# Designing a nanobody against a bacterial WYL domain protein

The target is a bacterial WYL domain-containing protein, and the sequence used here may be just one domain of it.

Target sequence: MADTYEIIANAIRNKQQIIATYDGHERELCPHSLGTKNGTLQCLFYQFGGYSSKGKIEPGSSNNWRCLSLSKLSNVKTRDGNWYTAYNHSRPNSCIDNVEIEVTS

Starting nanobody: DVQLVESGGGLVQPGGSLRLSCAASESDFEFMFLAWYRQGPGEQRELVAVITFNGRTKYADSVKGRFTISRDNAKNMVYLLMSNLRPEDTAVYYCNRWKGTPWGQGTQVTVSS

Predicted complex (target, then binder):
């Protein structure tokens, strides 16, 4: 648990990718913002690969933002690689109401 | 959702101490920021203290140096140690996730000479 937070926090600081399992799907993610929503730890990720309940991921799409609870992540690993975000750079603003760490541009 | 139950309130003289307890019934406790709030007679509920999932703390100016928030993740407990109590600390004290709802019953603290 504390390891998951620190892994994601460091990935944000270093612009590293995250590979993790969430809701039974292995996901390739770029963490953008880590904090809390209503007191519960969450992270805003851009998913650039793997699968979700919506099926396979289309690169660059604004539909790839994922607001994921840290308590439901497993097998969390970092990886160096390209940084991915939406083509229009839009981010949802409803995922986190108290930001702890956010990616710098 | 997490259910949070406050206890440990009571009547105490000025300058006294109390420790409030808050028991959580859910398994997600270790992923939560927890807070104590209070509401005095005829007043709005106000934030007293916050503790992050990993133990960092923040306090209202009115209680800094007198109150200590702590947590025990093994027991799913949050505590508020109140020292050097003053009449203006009289309130119902509530435990909740930071910015969370709904509210529990609270625990009454009365500081009276």
């Amino acid at each position: 648990m504390a390891d998951t937070y620190e892994i994601i926090a460091n990935a944000i600081r270093n612009k590293q990718q995250i590979i993790a399992t969430y809701d039974g799907h292995e996901r390739e993610l770029c963490p953008h913002s880590l904090g809390t929503k209503n007191g519960t730890l969450q992270c805003l990720f851009y998913q650039f690969g793997g699968y979700s309940s919506k099926g396979k991921i289309e690169p660059g799409s604004s539909n790839n933002w994922r607001c994921l609870s840290l308590s439901k992540l497993s097998n969390v690993k970092t990886r160096d690689g390209n940084w991915y975000t939406a083509y229009n750079h839009s981010r949802p603003n409803s995922c986190i109401d108290n930001v702890e760490i956010e990616v710098t541009s | 959702d997490v259910q949070l139950v406050e206890s440990g309130g009571g009547l105490v003289q000025p300058g006294g101490s109390l420790r409030l307890s808050c028991a959580a019934s859910e398994s997600d406790f270790e992923f939560m920021f927890l807070a104590w709030y209070r509401q005095g007679p005829g007043e709005q509920r106000e934030l007293v203290a916050v503790i992050t999932f990993n133990g960092r703390t923040k306090y209202a100016d009115s209680v800094k140096g007198r109150f200590t928030i702590s947590r025990d993740n093994a027991k799913n407990m949050v505590y508020l140690l109140m020292s050097n109590l003053r009449p203006e600390d009289t309130a119902v004290y509530y435990c909740n996730r930071w910015k969370g709802t709904p509210w529990g019953q609270g625990t009454q603290v009365t500081v009276s000479s």

The site combines strand residues of the target (T36, N38, T40, L41, D97, N98, E100), helix residues (Y5, E6, L70, S71) and loop residues (D3, G39). Both chains are numbered sequentially, with no antibody numbering scheme. Every structure and outcome here is a model's prediction, and none is an experimental measurement.

At the start, the nanobody's CDR1 lays F31 against the target's M1, L70 and S71, and F33 against T36, L41 and E100. CDR2 places F53 on M1, Y5 and L41, while its R56 forms a salt bridge with E100. CDR3 hydrogen bonds along the target's N38, G39, T40 and D97.

Each step mutates the current lead, the best design so far, and is compared with it. Mutations always refer to the nanobody.

## CDR1 and CDR2 around the target's L41

What happens when CDR1 takes E30M, F31R, M32S and F33T together? Predicted affinity decreases sharply, and the model cannot place the nanobody reliably. The rings of F31 and F33 give way to a charged side chain and a small polar one. Losing their packing is a plausible cause, though this step cannot apportion the blame.

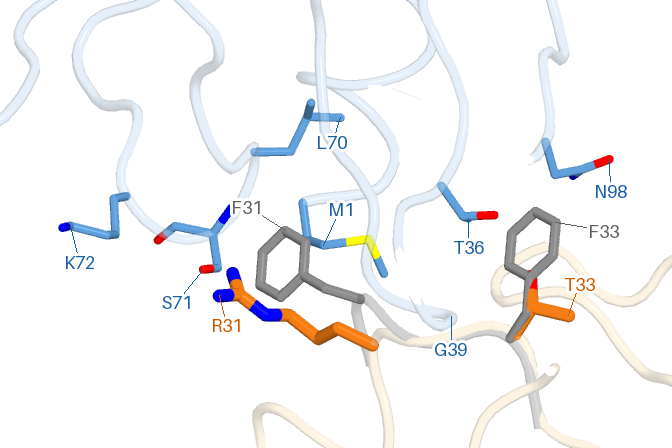
F31R and F33T, overlaid on the earlier pose near the target's T36, G39, L70 and S71, with old side chains in gray, new ones in orange and target residues in blue. Only one of the repeated predictions is pictured each time, with dashes for its possible hydrogen bonds; some don't hold up in repeat predictions, and the text doesn't count them.

How about the chemically milder set E30D, F33L, F53Y and W98Y? Again there is a large decrease in predicted affinity, with no dependable structure to inspect. All four original residues touch the target, including W98 on its N98, so even similar replacements may add up to a poor fit.

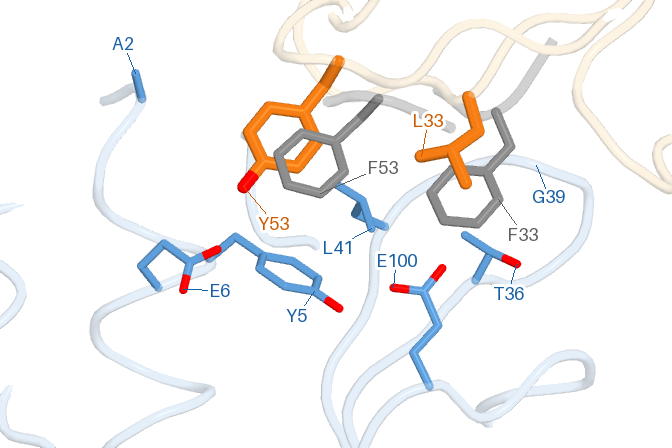
F53Y and F33L near the target's Y5, T36, L41 and E100.

What does F53H do alone? Predicted affinity increases, and this variant becomes the current lead. Histidine keeps the packing on the target's Y5 and L41 but lets go of M1, as do the nanobody's E30 and F31. A smaller, more polar ring may suit a spot near the target's acidic D3, although the contacts alone do not explain the gain.

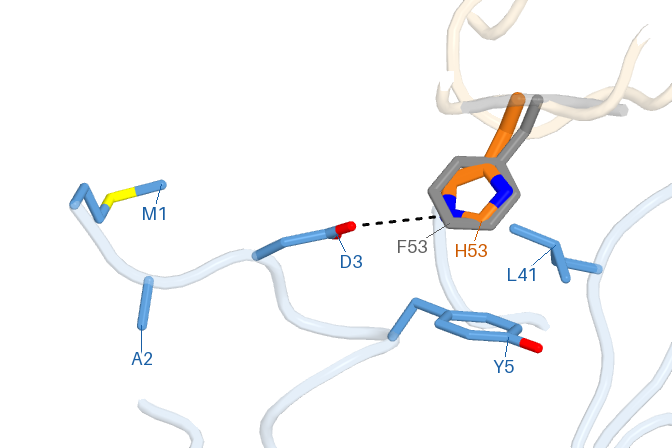
F53H with the target's M1, D3, Y5 and L41.

Does F31Y make a difference? Predicted affinity stays about level, so the current lead keeps F31. Tyrosine preserves the backbone hydrogen bond to the target's L41 and the packing on L70 and S71, while giving up the lead's side-chain contact with L41. There appears to be room for the added hydroxyl.

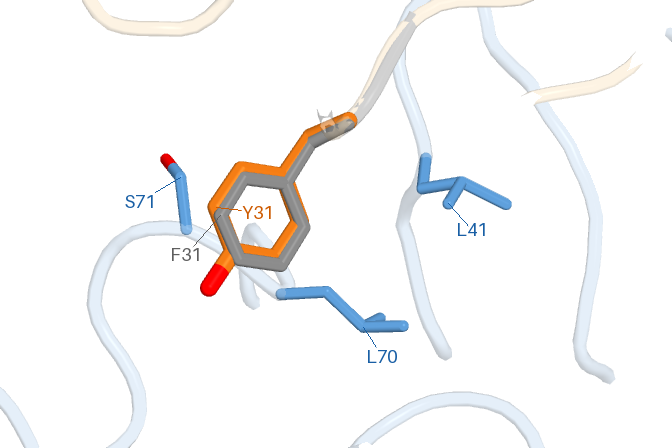
F31Y beside the target's L41, L70 and S71.

What comes of R56T in CDR2? There is little change in predicted affinity, and R56 stays. Threonine loses the salt bridge to the target's E100 and makes no lasting contact, while the nanobody's T101 gains a backbone hydrogen bond to N38. Either that compensates, or the salt bridge is worth little, as is common where water competes for the charges.

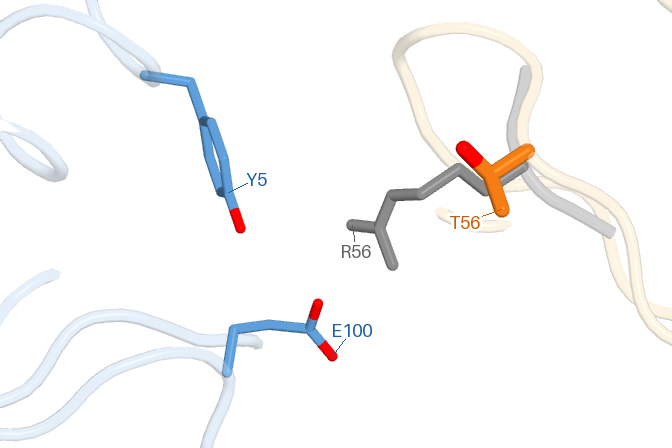
R56T with the target's Y5 and E100.

Next, what about D28M, F31M, F33R and H53F? Predicted affinity decreases steeply, and no clear binding mode emerges. D28 only grazes the target's S71, but the other mutations remove both CDR1 rings and undo the histidine. An arginine could reach toward the target's E100, yet it seems a poor substitute for a ring against L41.

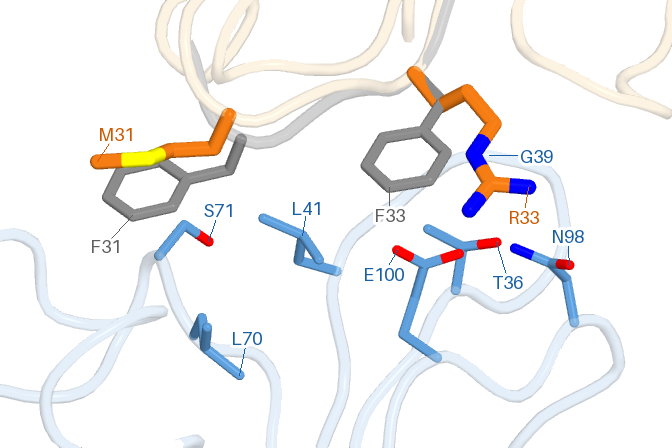
F33R and F31M, superimposed on the earlier pose by the target's T36, L41, L70 and E100.

How does the nanobody fare with F31S, F33W, R56Y and K99G? The result is a large decrease in predicted affinity and an uncertain placement. One CDR1 ring disappears and the other grows. R56 and K99, which bond to the target's E100 and the backbone of D97, are replaced too, so no single cause stands out.

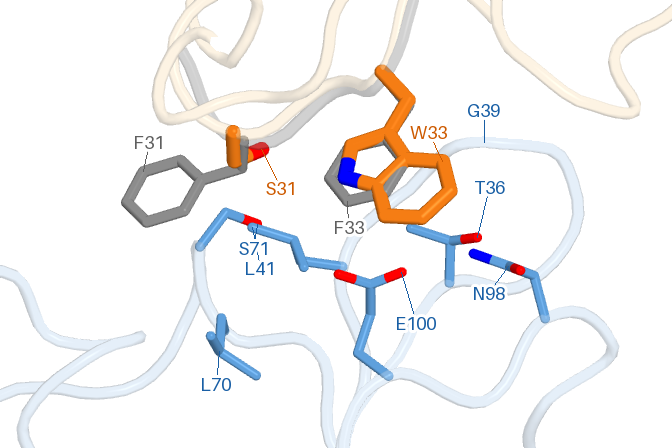
F33W and F31S, laid over the earlier pose near the target's T36, L41, L70 and S71.

## The target's N38 and the loops around it

What does G100N in CDR3 bring? It increases predicted affinity and is carried forward. Glycine hardly reaches the target's N38, whereas asparagine rests against it. The added contact probably helps, and replacing a flexible glycine may also steady the loop.

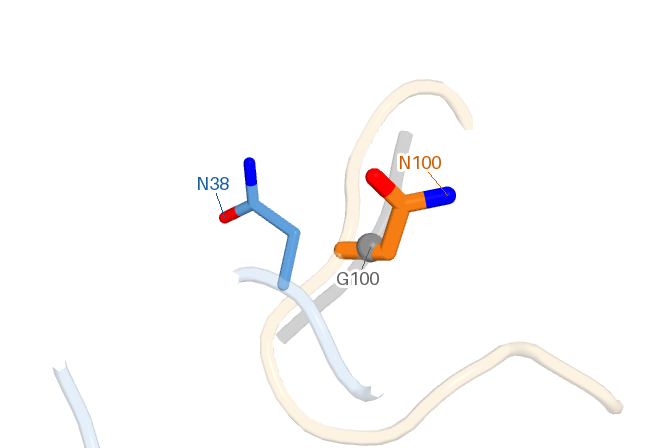
G100N next to the target's N38.

What follows from E30D, F33D, T52R and H53F? Predicted affinity decreases heavily, leaving no trustworthy model of the complex. E30 and T52 have no stable contacts to lose, and H53F reverses an earlier gain. F33D is a natural suspect, though untested alone, since it would put a negative charge beside the target's greasy L41 and acidic E100.

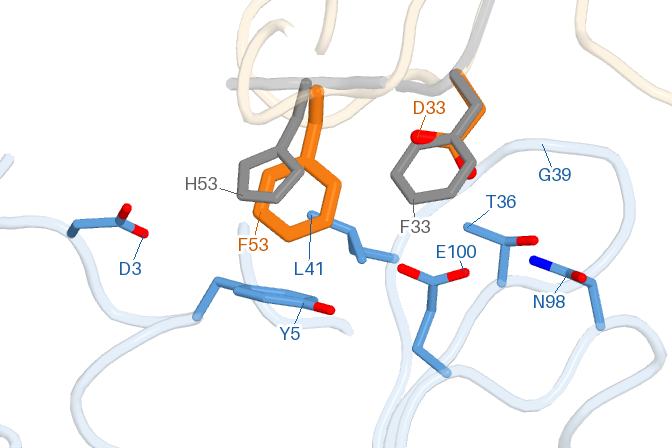
F33D and H53F, placed on the earlier pose with the target's Y5, T36, L41 and E100.

And E30Y, N54G, R56Y and R97D? This set also brings a large decrease in predicted affinity, and the pose is unresolved. N54 only brushes the target's D3 and E6, and R56 has already proved replaceable. That casts suspicion on R97D, which removes an arginine that hydrogen bonds to the backbone of N38 and adds negative charge near an acidic surface.

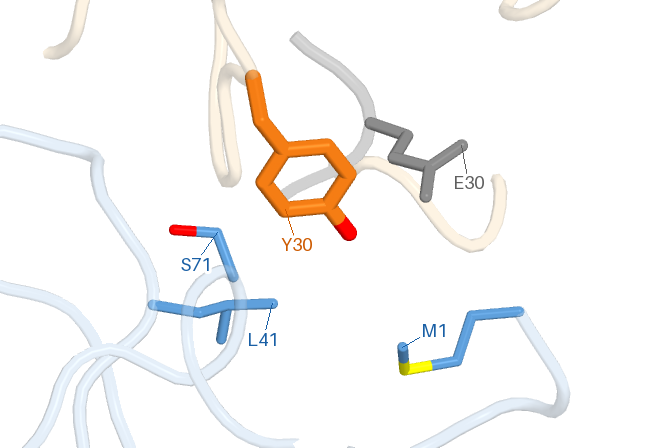
E30Y, overlaid on the earlier pose near the target's M1, L41 and S71.

What does F31R do by itself? Predicted affinity decreases sharply, and the model no longer settles on a pose. This time the cause is isolated. The ring lies on the target's L41, L70 and S71, a largely nonpolar patch that probably cannot repay the cost of stripping water from a charged arginine.

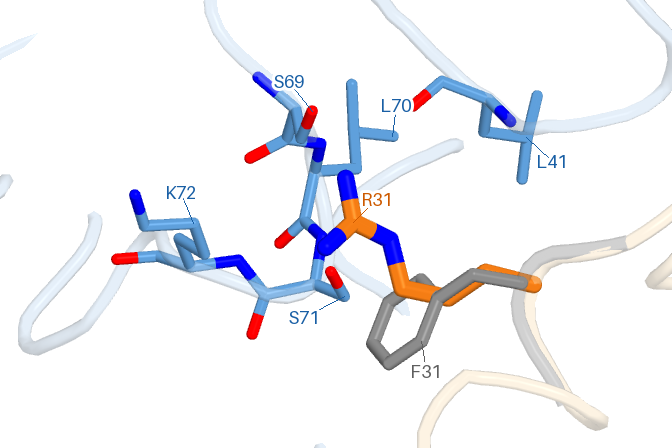
F31R, superimposed on the earlier pose beside the target's L41, L70, S71 and K72.

Does N100A change anything? Predicted affinity holds roughly steady, and the current lead retains N100. Alanine still touches the target's N38, and the nanobody's R97 now packs there too. The earlier gain therefore seems to come from having a side chain in place of glycine, with little need for the amide.

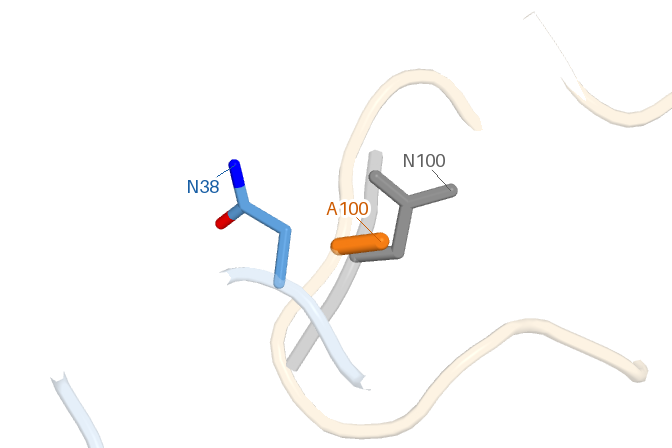
N100A next to the target's N38.

## From the target's G39 to L70 and S71

What happens with F31Y, M32T, W98Y and T101G combined? Predicted affinity increases, and the current lead takes all four. Y31 packs on the target's L41, L70 and S71 as F31 did. Y98 keeps tryptophan's backbone hydrogen bond to G39 and its packing on the target's N98. T32, like M32, only skims G39 and T40, and position 101 stays clear of the target.

The new contact lies elsewhere, in a hydrogen bond from the nanobody's R56 to Y5. The loops may have settled a little differently, but no single mutation can claim the gain.

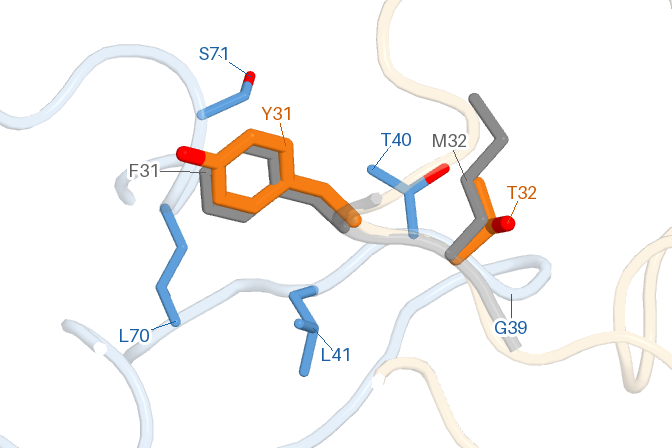
F31Y and M32T with the target's G39, T40, L41, L70 and S71.

How does F33W fare alone? It decreases predicted affinity, so F33 remains. Tryptophan keeps the backbone bond to the target's G39 and the packing on T36 and E100, but loses L41. The R56 bond to Y5 also goes, while the nanobody's D28 gains one to S71. The larger ring seems to shift the fit away from L41.

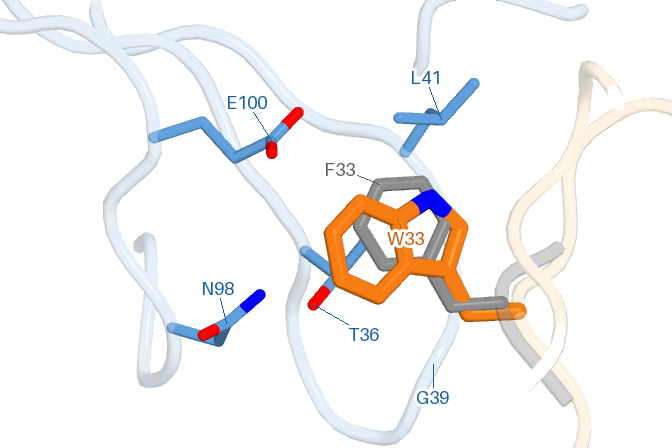
F33W among the target's T36, G39, L41 and E100.

What about Y31S? Predicted affinity decreases here too. Serine maintains the backbone hydrogen bond to the target's L41 but is too short to pack on L41, L70 or S71. The ring's coverage of this patch appears to add something the backbone cannot supply.

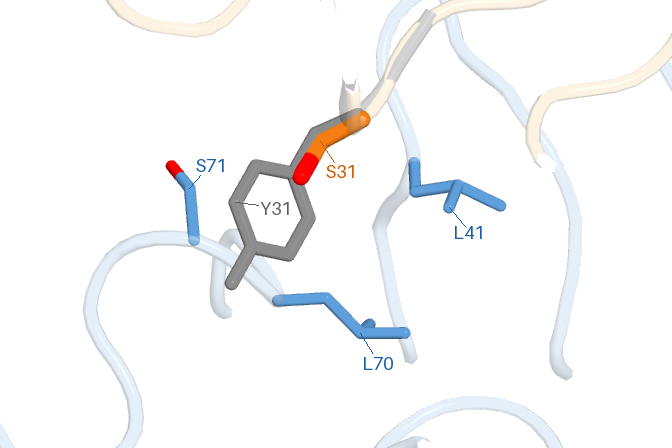
Y31S facing the target's L41, L70 and S71.

Does D28S matter? Predicted affinity is essentially unchanged, and D28 is kept. Both side chains barely reach the target's S71, which suggests a peripheral position where the charge counts for little.

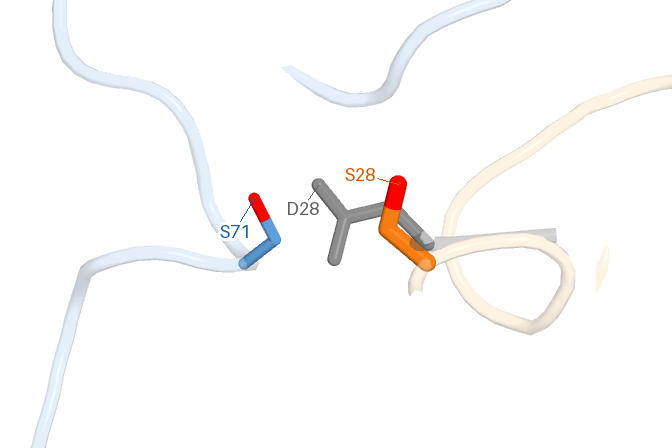
D28S near the target's S71.

What if Y31F restores the original ring? The model predicts about the same affinity, so Y31 stays. Phenylalanine makes the same backbone bond and the same contacts with the target's L41, L70 and S71. The hydroxyl looks dispensable, which points to the other mutations as the source of the gain that came with F31Y, M32T, W98Y and T101G.

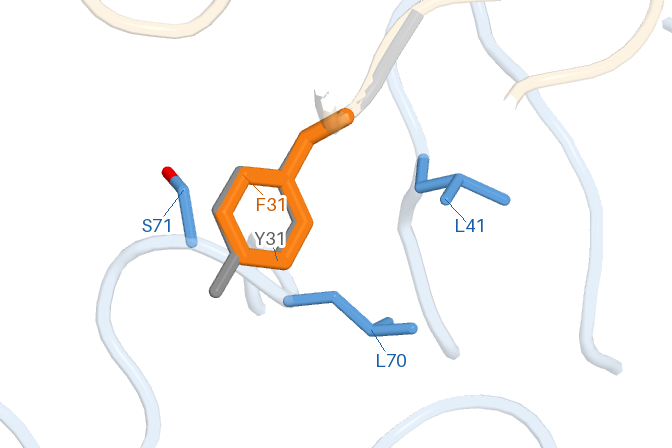
Y31F against the target's L41, L70 and S71.

And what does Y31K do? Predicted affinity decreases by a wide margin. Lysine keeps the backbone bond and touches the target's S71, but no longer packs on L41 or L70. Serine gives up more packing at a smaller cost, so the positive charge itself is probably harmful here, in line with the arginine result.

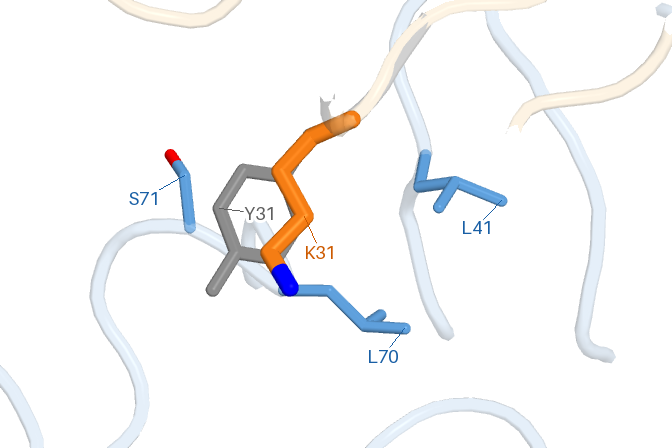
Y31K beside the target's L41, L70 and S71.

## What this target wants from a binder

The best design overall carries F31Y, M32T, F53H, W98Y, G100N and T101G. Its predicted affinity is far higher than the starting nanobody's, and its interface is modelled with confidence.

Final nanobody: DVQLVESGGGLVQPGGSLRLSCAASESDFEYTFLAWYRQGPGEQRELVAVITHNGRTKYADSVKGRFTISRDNAKNMVYLLMSNLRPEDTAVYYCNRYKNGPWGQGTQVTVSS

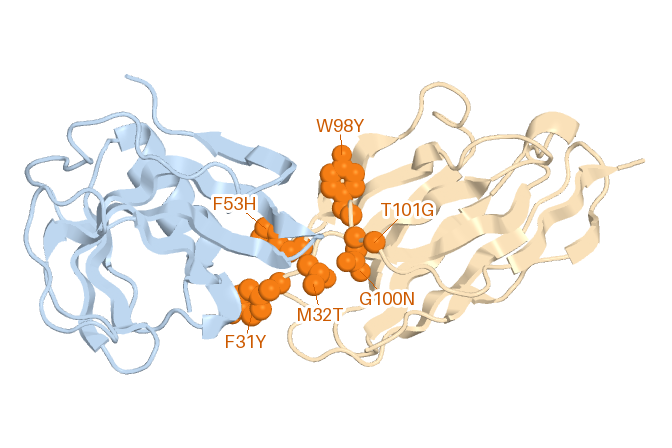
The final complex, with the target in pale blue, the nanobody in pale orange and side chains that differ from the start as orange spheres.

The predictions favor aromatic rings in CDR1, on either side of the target's L41. Position 31 takes phenylalanine or tyrosine to cover L70 and S71. Position 33 does best with phenylalanine among the residues tried, lying against T36, L41 and E100. Both also hydrogen bond through their backbones, to L41 and G39 respectively.

In CDR2, the predictions prefer histidine to phenylalanine at 53, against the target's Y5 and L41. R56 reaches Y5 and E100, although threonine did about as well in an earlier lead.

In CDR3, the favored design keeps an aromatic residue at 98, bonded to the target's G39 and packed on its N98. The nanobody's R97 and K99 bond to the backbones of the target's N38 and D97, though neither was tested alone. Position 100 benefits from a small side chain against N38, either asparagine or alanine.

Above all, the predictions argue against a positive charge at 31. They also disfavor serine at 31, tryptophan at 33 and glycine at 100. Every multiple mutation that replaces F33 brings a large decrease in predicted affinity, while the peripheral position 28 accepts aspartate or serine about equally.